# Mutating a minibinder against a Spy/CpxP family chaperone

A tryptophan on one of the target's helices was the most distinctive residue of this site, which also held methionines, histidines and a mixture of charged side chains. The target was a Spy/CpxP family protein refolding chaperone from Paraburkholderia, possibly a single domain of it, and the binder was an 80-residue minibinder. All structures and binding effects here came from modelling, and none was an experimental finding.

Target sequence: MKELHAELKITPAEEDQWAKVADVMRNHAKTVDDLIQRRHDNAQQQNAVENLQSWNEIARANAEGSKAMLDAFSALYTSMPDSQKKLADAAFRPTEAHTK

Starting binder: SPSLSPADARELKQIAAAYVQLSISPEEYARRLRRLARRNGGPEALAERIRRRFARDFLLFWLAERVARDILENPEKFRD

In the starting model, binder residues 19 to 22, at the end of helix 1, lay against the target's Ile36, Arg39, His40, Ala43 and that tryptophan, Trp55. The binder's helix 4 ran past the target's Met25, Ala29 and Asp33, while helix 3 and the following loop reached the target's Glu3, Glu7 and Phe92. Every mutation below was in the binder, and each mutant was built on and compared with the baseline, the best design up to that point.

## p.Leu22Gly

The p.Leu22Gly mutant was a poorer predicted binder and was dropped. Leu22, in the loop after helix 1, had rested against the target's Arg39, His40 and Ala43. The mutant could not be placed with confidence, but glycine has no side chain to cover that patch and probably also loosened the loop.

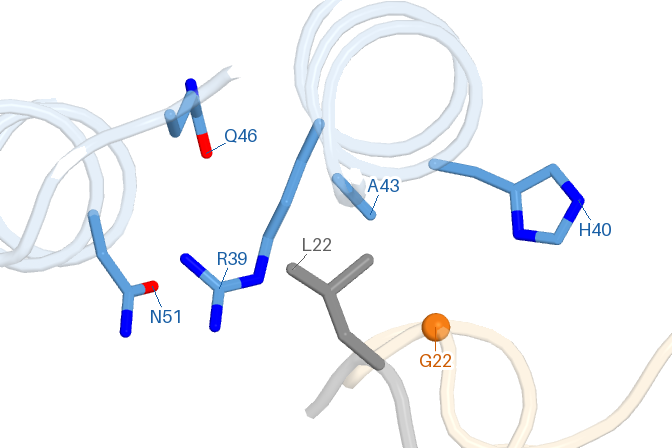
The p.Leu22Gly site near the target's Arg39, His40 and Ala43, with the old side chain gray, the new residue orange and target residues blue. Each close-up shows one of several predicted models, with close polar atoms joined by dashes; the text goes by what most predictions agree on, which may be fewer bonds.

## p.Phe61Arg

With p.Phe61Arg, the design ranked better and became the baseline. This helix 4 position lay against the target's Met1 and Met25 both before and after, so the contacts did not explain the gain. Arginine may have suited it because its hydrocarbon stem can cover methionine while its charged tip stays in water.

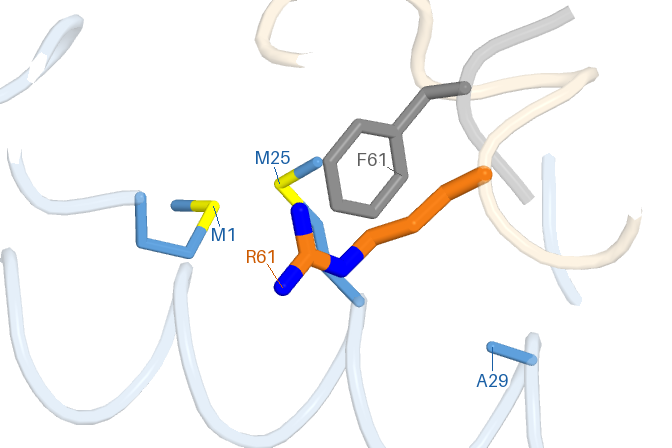
The p.Phe61Arg mutation with the target's Met1, Met25 and Ala29.

## p.Ile24Leu, p.Ala55Gly and p.Glu65Arg

Combining p.Ile24Leu, p.Ala55Gly and p.Glu65Arg gave a better predicted binder, and all three were carried forward. On helix 4, Glu65 had touched the target's Ala29, whereas Arg65 formed a salt bridge with the target's Asp33 and lay along Lys30, despite their like charges. Binder Leu24 and Gly55 only grazed the target. Binder Trp62 also gained contact with Asp33, and binder Arg56 lost its packing on the target's Ala91. Reversing the charge near an aspartate was a plausible source of the gain, though it was never tested alone.

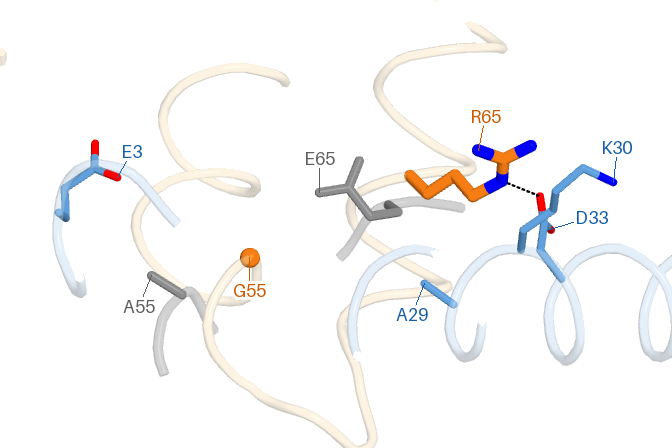
The p.Glu65Arg and p.Ala55Gly mutations with the target's Glu3, Ala29, Lys30 and Asp33.

## p.Gln21Asp, p.Leu24Met and p.Phe58Met

The mutant carrying p.Gln21Asp, p.Leu24Met and p.Phe58Met ranked far worse and was discarded. By now Phe58, in the loop before helix 4, sat among the target's Met25, His28, Gly65, Ser66 and Met69. Methionine kept Met25 and Met69 but traded the rest for Phe92, suggesting that a flexible chain filled this pocket less well than a flat ring. The other two mutations removed light touches on the target's Trp55 and His40, and helix 4 lost some contact with Asp33.

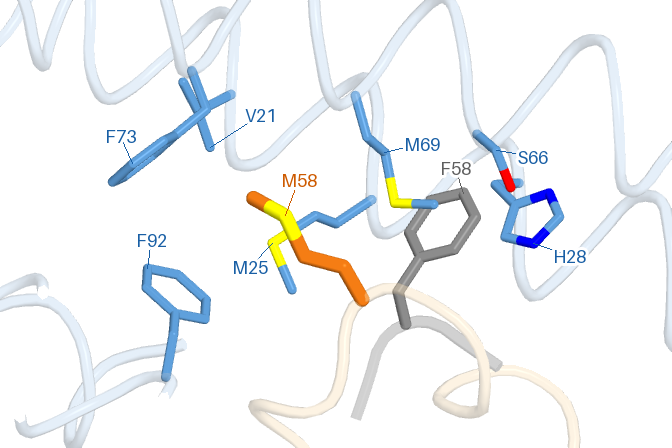
The p.Phe58Met mutation with target residues including Met25, His28, Met69 and Phe92.

## p.Leu22Ile, p.Arg51Lys and p.Phe58Tyr

Together, p.Leu22Ile, p.Arg51Lys and p.Phe58Tyr were expected to make a much weaker binder, so the baseline stayed. No reliable binding mode emerged. Each change looked conservative, but isoleucine branches closer to the backbone, lysine alters the geometry available for Arg51's salt bridge to the target's Glu3, and tyrosine brings a hydroxyl to a largely nonpolar pocket. Any of them could have been responsible.

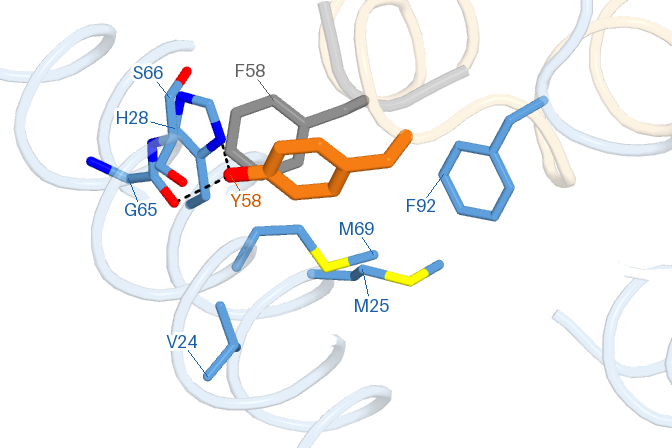
The p.Phe58Tyr mutation with the target's Met25, His28, Gly65, Ser66 and Met69.

## p.Arg52His, p.Phe58Val and p.Arg61Leu

The set p.Arg52His, p.Phe58Val and p.Arg61Leu was inferior by the score and was not kept. Like methionine before it, Val58 reached the target's Phe92 but gave up His28, Gly65 and Ser66, again pointing to the value of the ring. Leu61 preserved the arginine's contacts with the target's Met25 and Ala29, and position 52 merely brushed the target's Glu3 either way. Binder Trp62 slipped off Asp33.

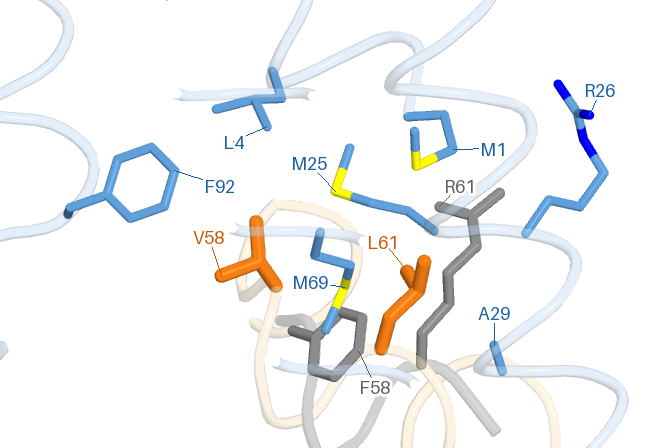
The p.Phe58Val and p.Arg61Leu mutations with the target's Met25, Ala29, Met69 and Phe92.

## p.Arg10Leu, p.Trp62Met and p.Arg66His

Introducing p.Arg10Leu, p.Trp62Met and p.Arg66His produced a far poorer predicted binder, which was rejected. Its placement was uncertain, leaving only the old contacts as clues. Trp62 had spanned the target's Ala29, Val32, Asp33 and Ile36, and Arg66 had made a salt bridge to Asp33 and hydrogen bonds to its backbone and to Gln37. Methionine lacks the broad ring, and histidine is shorter than arginine and mostly neutral. Arg10 had made no steady contact.

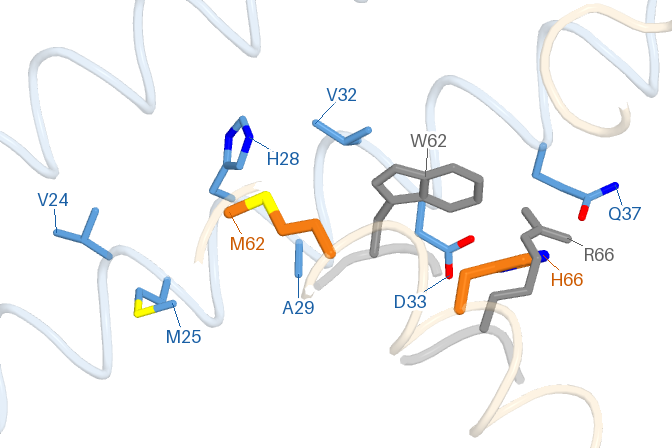
The p.Trp62Met and p.Arg66His mutations, overlaid on the baseline's pose, with the target's Ala29, Val32, Asp33 and Gln37.

## p.Arg10Phe, p.Leu24Gly and p.Arg69Phe

After p.Arg10Phe, p.Leu24Gly and p.Arg69Phe, the design ranked much worse and was set aside. It had no dependable docked structure. Arg69 on helix 4 had paired with the target's Asp33, which phenylalanine cannot do. Positions 10 and 24 had offered little or no contact, although an exposed aromatic ring or a more flexible loop could also have hurt.

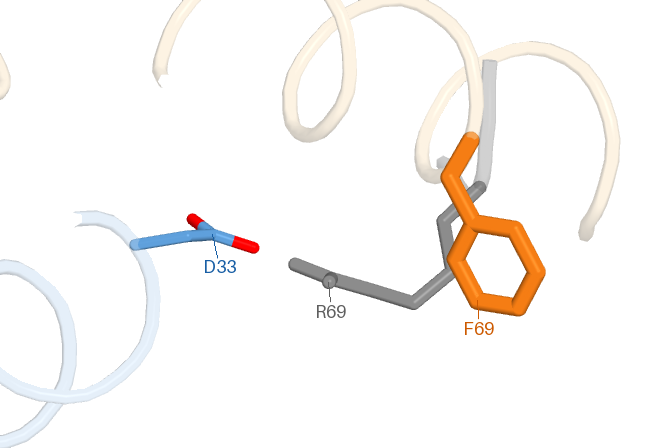
The p.Arg69Phe mutation, overlaid on the baseline's pose, with the target's Asp33.

## p.Leu22Glu

On its own, p.Leu22Glu was far inferior by the score, and leucine stayed. A carboxylate might have seemed a good partner for the target's Arg39, yet no convincing complex was predicted. Taken with the glycine mutant, this suggested that the Arg39, His40 and Ala43 patch favored nonpolar cover over an opposite charge.

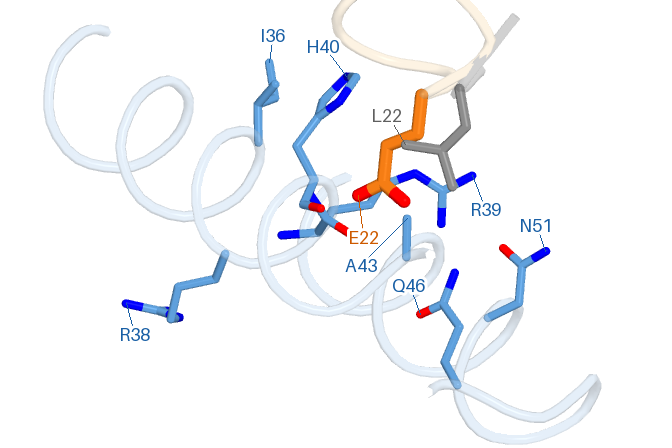
The p.Leu22Glu mutation, overlaid on the baseline's pose, with the target's Arg39, His40 and Ala43.

## p.Arg10Gly, p.Lys13Gln and p.Leu59Phe

The combination of p.Arg10Gly, p.Lys13Gln and p.Leu59Phe was expected to be a stronger binder and became the baseline. Leu59, in the loop before helix 4, had made no lasting contact, while Phe59 reached the target's Asn62 and Ser66. Positions 10 and 13 on helix 1 stayed clear of the target, and binder Arg65 lost its packing on Asp33 but kept the salt bridge. The added ring was the most visible explanation, though removing two positive charges may have contributed.

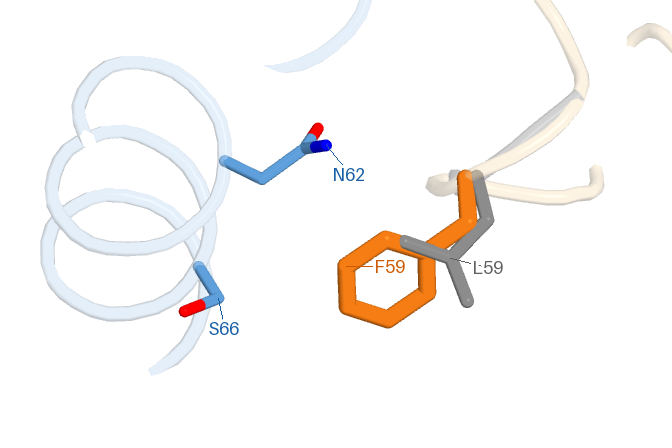
The p.Leu59Phe mutation with the target's Asn62 and Ser66.

## p.Leu24Phe, p.Arg53Asn and p.Phe59Ile

A much poorer predicted binder came from p.Leu24Phe, p.Arg53Asn and p.Phe59Ile, none of which was retained. Ile59 lost the target's Asn62 and only skimmed Ser66, consistent with an aliphatic side chain falling short of that surface. Position 24 still just touched the target's His40, and position 53 had no stable contact before or after.

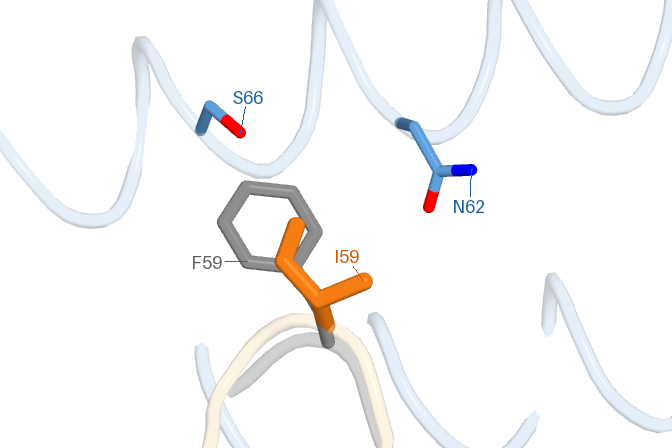
The p.Phe59Ile mutation with the target's Asn62 and Ser66.

## p.Trp62His

The single mutation p.Trp62His ranked far worse, so tryptophan remained. Histidine held on to the target's Ala29 and Val32 but not Asp33 or Ile36, and the smaller, more polar ring apparently could not cover this stretch of helix. Farther away, binder Phe59 left the target's Asn62, and binder Arg51 lost its salt bridge to Glu3.

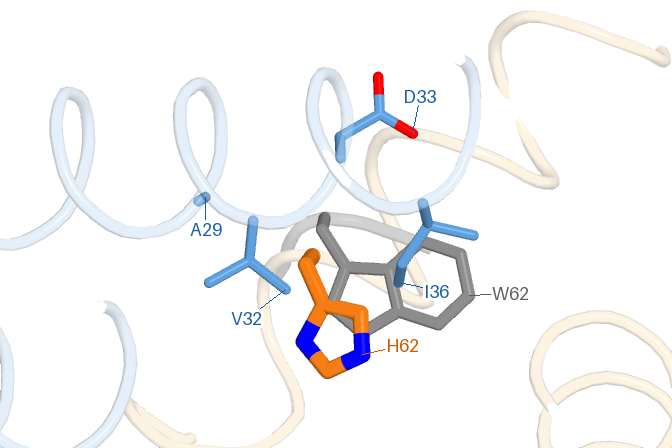
The p.Trp62His mutation with the target's Ala29, Val32, Asp33 and Ile36.

## p.Arg51Met, p.Phe59Trp and p.Arg61Thr

With p.Arg51Met, p.Phe59Trp and p.Arg61Thr, the design was expected to be a far weaker binder and was abandoned. Met51 gave up the salt bridge to the target's Glu3. The short Thr61 kept the target's Ala29 but lost Met25, and binder Arg65 lost its bridge to Asp33. Trp59 matched phenylalanine's contacts. These losses presumably outweighed any relief from removing Arg61's charge near the target's Arg26.

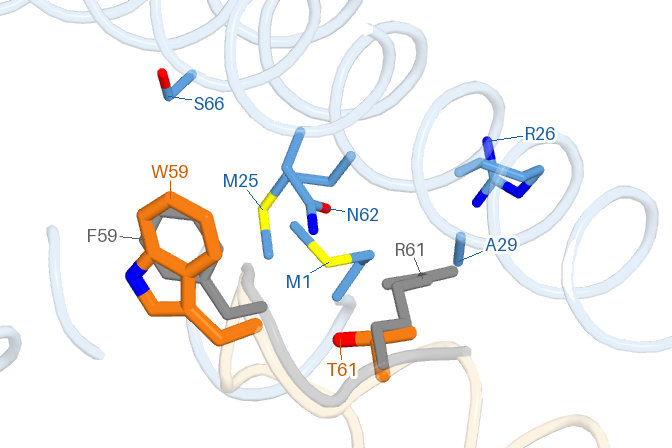
The p.Arg61Thr and p.Phe59Trp mutations with the target's Met25, Arg26, Ala29, Asn62 and Ser66.

## p.Tyr19Phe, p.Leu22Pro and p.Trp62Glu

The mutant with p.Tyr19Phe, p.Leu22Pro and p.Trp62Glu was greatly inferior by the score and went no further. The model could not settle on a pose. Tyr19 had lain against the target's Ile36 and His40, with a backbone hydrogen bond to the latter. Proline restricts the loop and Glu62 would put a negative charge near the target's Asp33, so the tyrosine hydroxyl's role could not be judged.

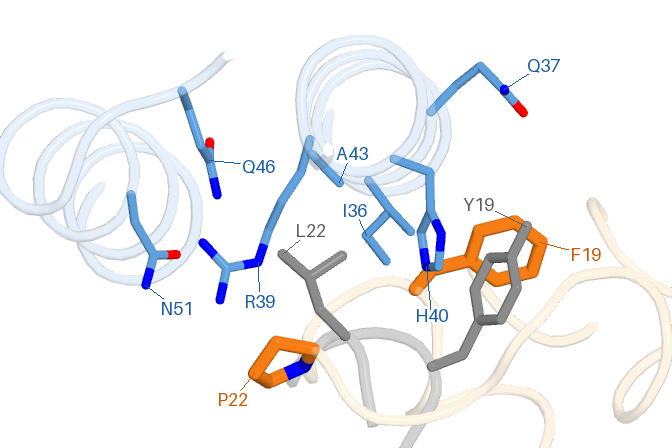
The p.Leu22Pro and p.Tyr19Phe mutations, overlaid on the baseline's pose, with the target's Ile36, Arg39, His40 and Ala43.

## p.Val20Trp

Substituting p.Val20Trp made a much poorer predicted binder, and valine was retained. At the end of helix 1, tryptophan kept valine's contacts with the target's Ile36 and Trp55 and its backbone hydrogen bond to Arg39, and added Ile58. Elsewhere, binder Arg66 gained packing on the target's Gln37, while Arg51 lost Glu3. The contacts gave no clear explanation, but the bulk may have disturbed how the binder sat.

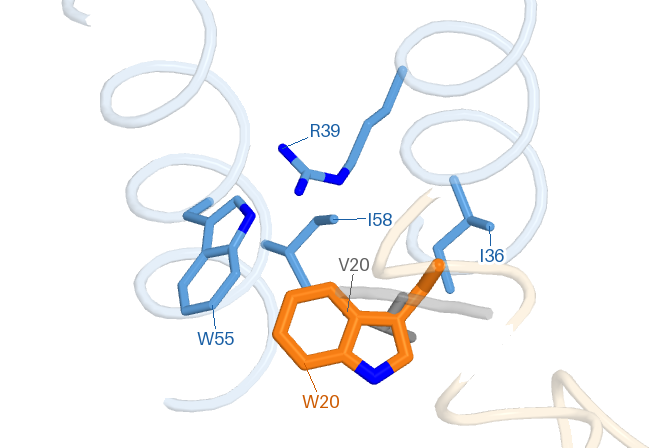
The p.Val20Trp mutation with the target's Ile36, Arg39, Trp55 and Ile58.

## p.Arg51Lys, p.Phe58Leu and p.Arg66Leu

The trio p.Arg51Lys, p.Phe58Leu and p.Arg66Leu ranked much worse and was discarded. No trustworthy complex was available to inspect. Leu58 lacked the ring that had sat by the target's His28, and Leu66 could not reproduce arginine's polar bonds to Asp33 and Gln37. The effect of Lys51 again could not be separated.

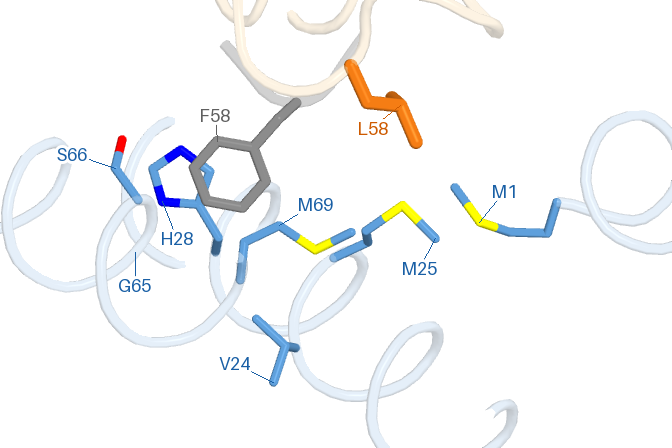
The p.Phe58Leu mutation with the target's Met25, His28, Gly65, Ser66 and Met69.

## p.Arg51Trp

The p.Arg51Trp mutant was expected to be a much weaker binder, leaving the baseline unchanged. This helix 3 position exchanged its salt bridge with the target's Glu3 for a glancing contact with Met1, and the whole binder shifted. Helix 4 picked up new contacts, but binder Phe58 left the target's His28 and Arg56 lost its hydrogen bond to the Ala91 backbone. Arg51 may therefore have helped hold this end in place.

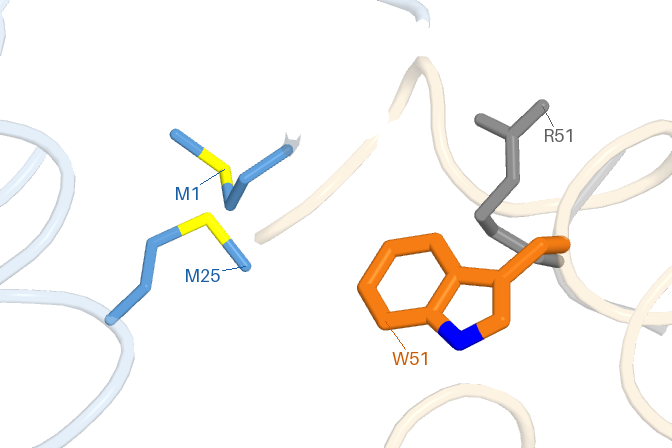
The p.Arg51Trp mutation, with the old binder overlaid on the new pose, beside the target's Met1 and Met25.

## p.Ile50Leu

By the score, p.Ile50Leu was far inferior, and it was rejected. Neither side chain had a steady contact with the target, so direct interactions did not account for this. Neighboring Arg51 lost its salt bridge to the target's Glu3, perhaps because helix 3 packed differently within the binder.

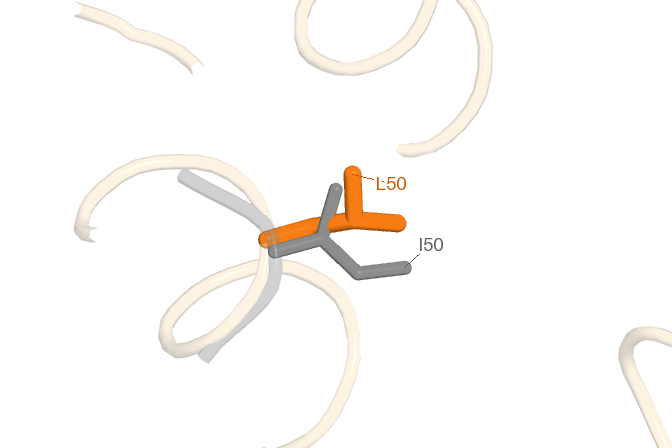
The p.Ile50Leu mutation, with no target residue close enough to be drawn.

## p.Leu22Phe, p.Leu46Ile and p.Leu63Ala

Making p.Leu22Phe, p.Leu46Ile and p.Leu63Ala together gave a far poorer predicted binder, which was not adopted. Its position on the target was unresolved. Phenylalanine may have been too bulky for the patch by the target's His40. Leu46 and Leu63, on helices 3 and 4, had not engaged the target, so any harm there probably came through the binder's fold.

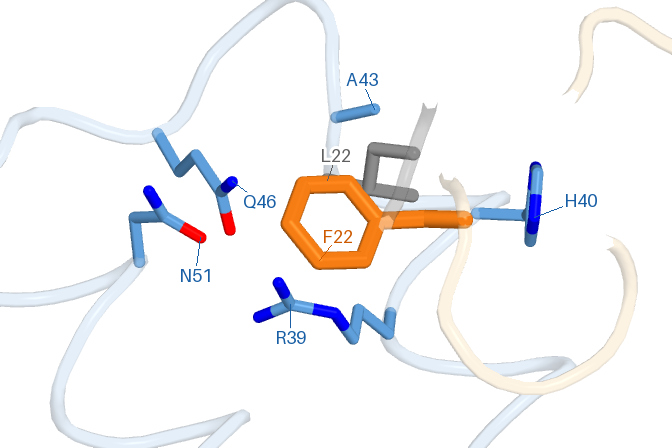
The p.Leu22Phe mutation, overlaid on the baseline's pose, with the target's Arg39, His40 and Ala43.

## The best design and what the target favored

The best design carried p.Arg10Gly, p.Lys13Gln, p.Ile24Leu, p.Ala55Gly, p.Leu59Phe, p.Phe61Arg and p.Glu65Arg. It ranked far better than the start, and its interface was predicted with confidence.

Final binder: SPSLSPADAGELQQIAAAYVQLSLSPEEYARRLRRLARRNGGPEALAERIRRRFGRDFFLRWLARRVARDILENPEKFRD

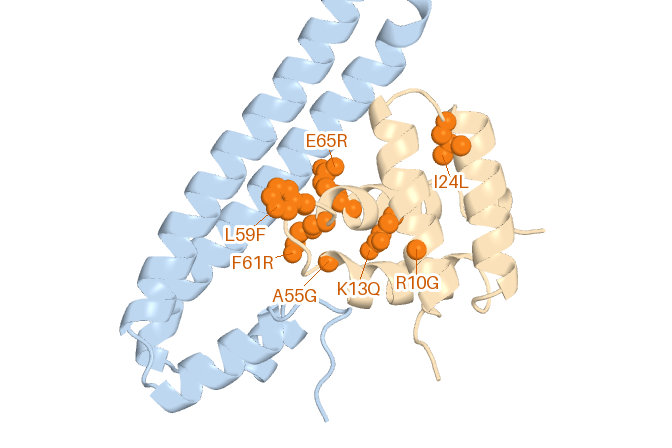
The whole final complex, with the target pale blue, the binder pale orange and side chains that differ from the start shown as orange spheres.

The predictions favored well-fitted nonpolar side chains along the target's helices. Single mutants supported binder Val20 against the target's Ile36 and Trp55, Leu22 against Arg39, His40 and Ala43, and Trp62 across Ala29 to Ile36. Combined mutants pointed less directly to phenylalanine at binder position 58, by the target's Met25, His28 and Met69, and an aromatic ring at 59, by Asn62 and Ser66.

Around that packing, the models favored arginine: binder positions 65, 66 and 69 at the target's Asp33, position 51 at Glu3, and position 61 over Met25. Binder Arg56, paired with the target's Glu7, was never varied.

The predictions argued against enlarging binder Val20, shrinking or charging Leu22, putting a smaller ring at 62, and trading salt bridges for hydrophobic bulk. They also favored leaving Ile50 alone, since even a conservative mutation without target contact carried a large predicted cost.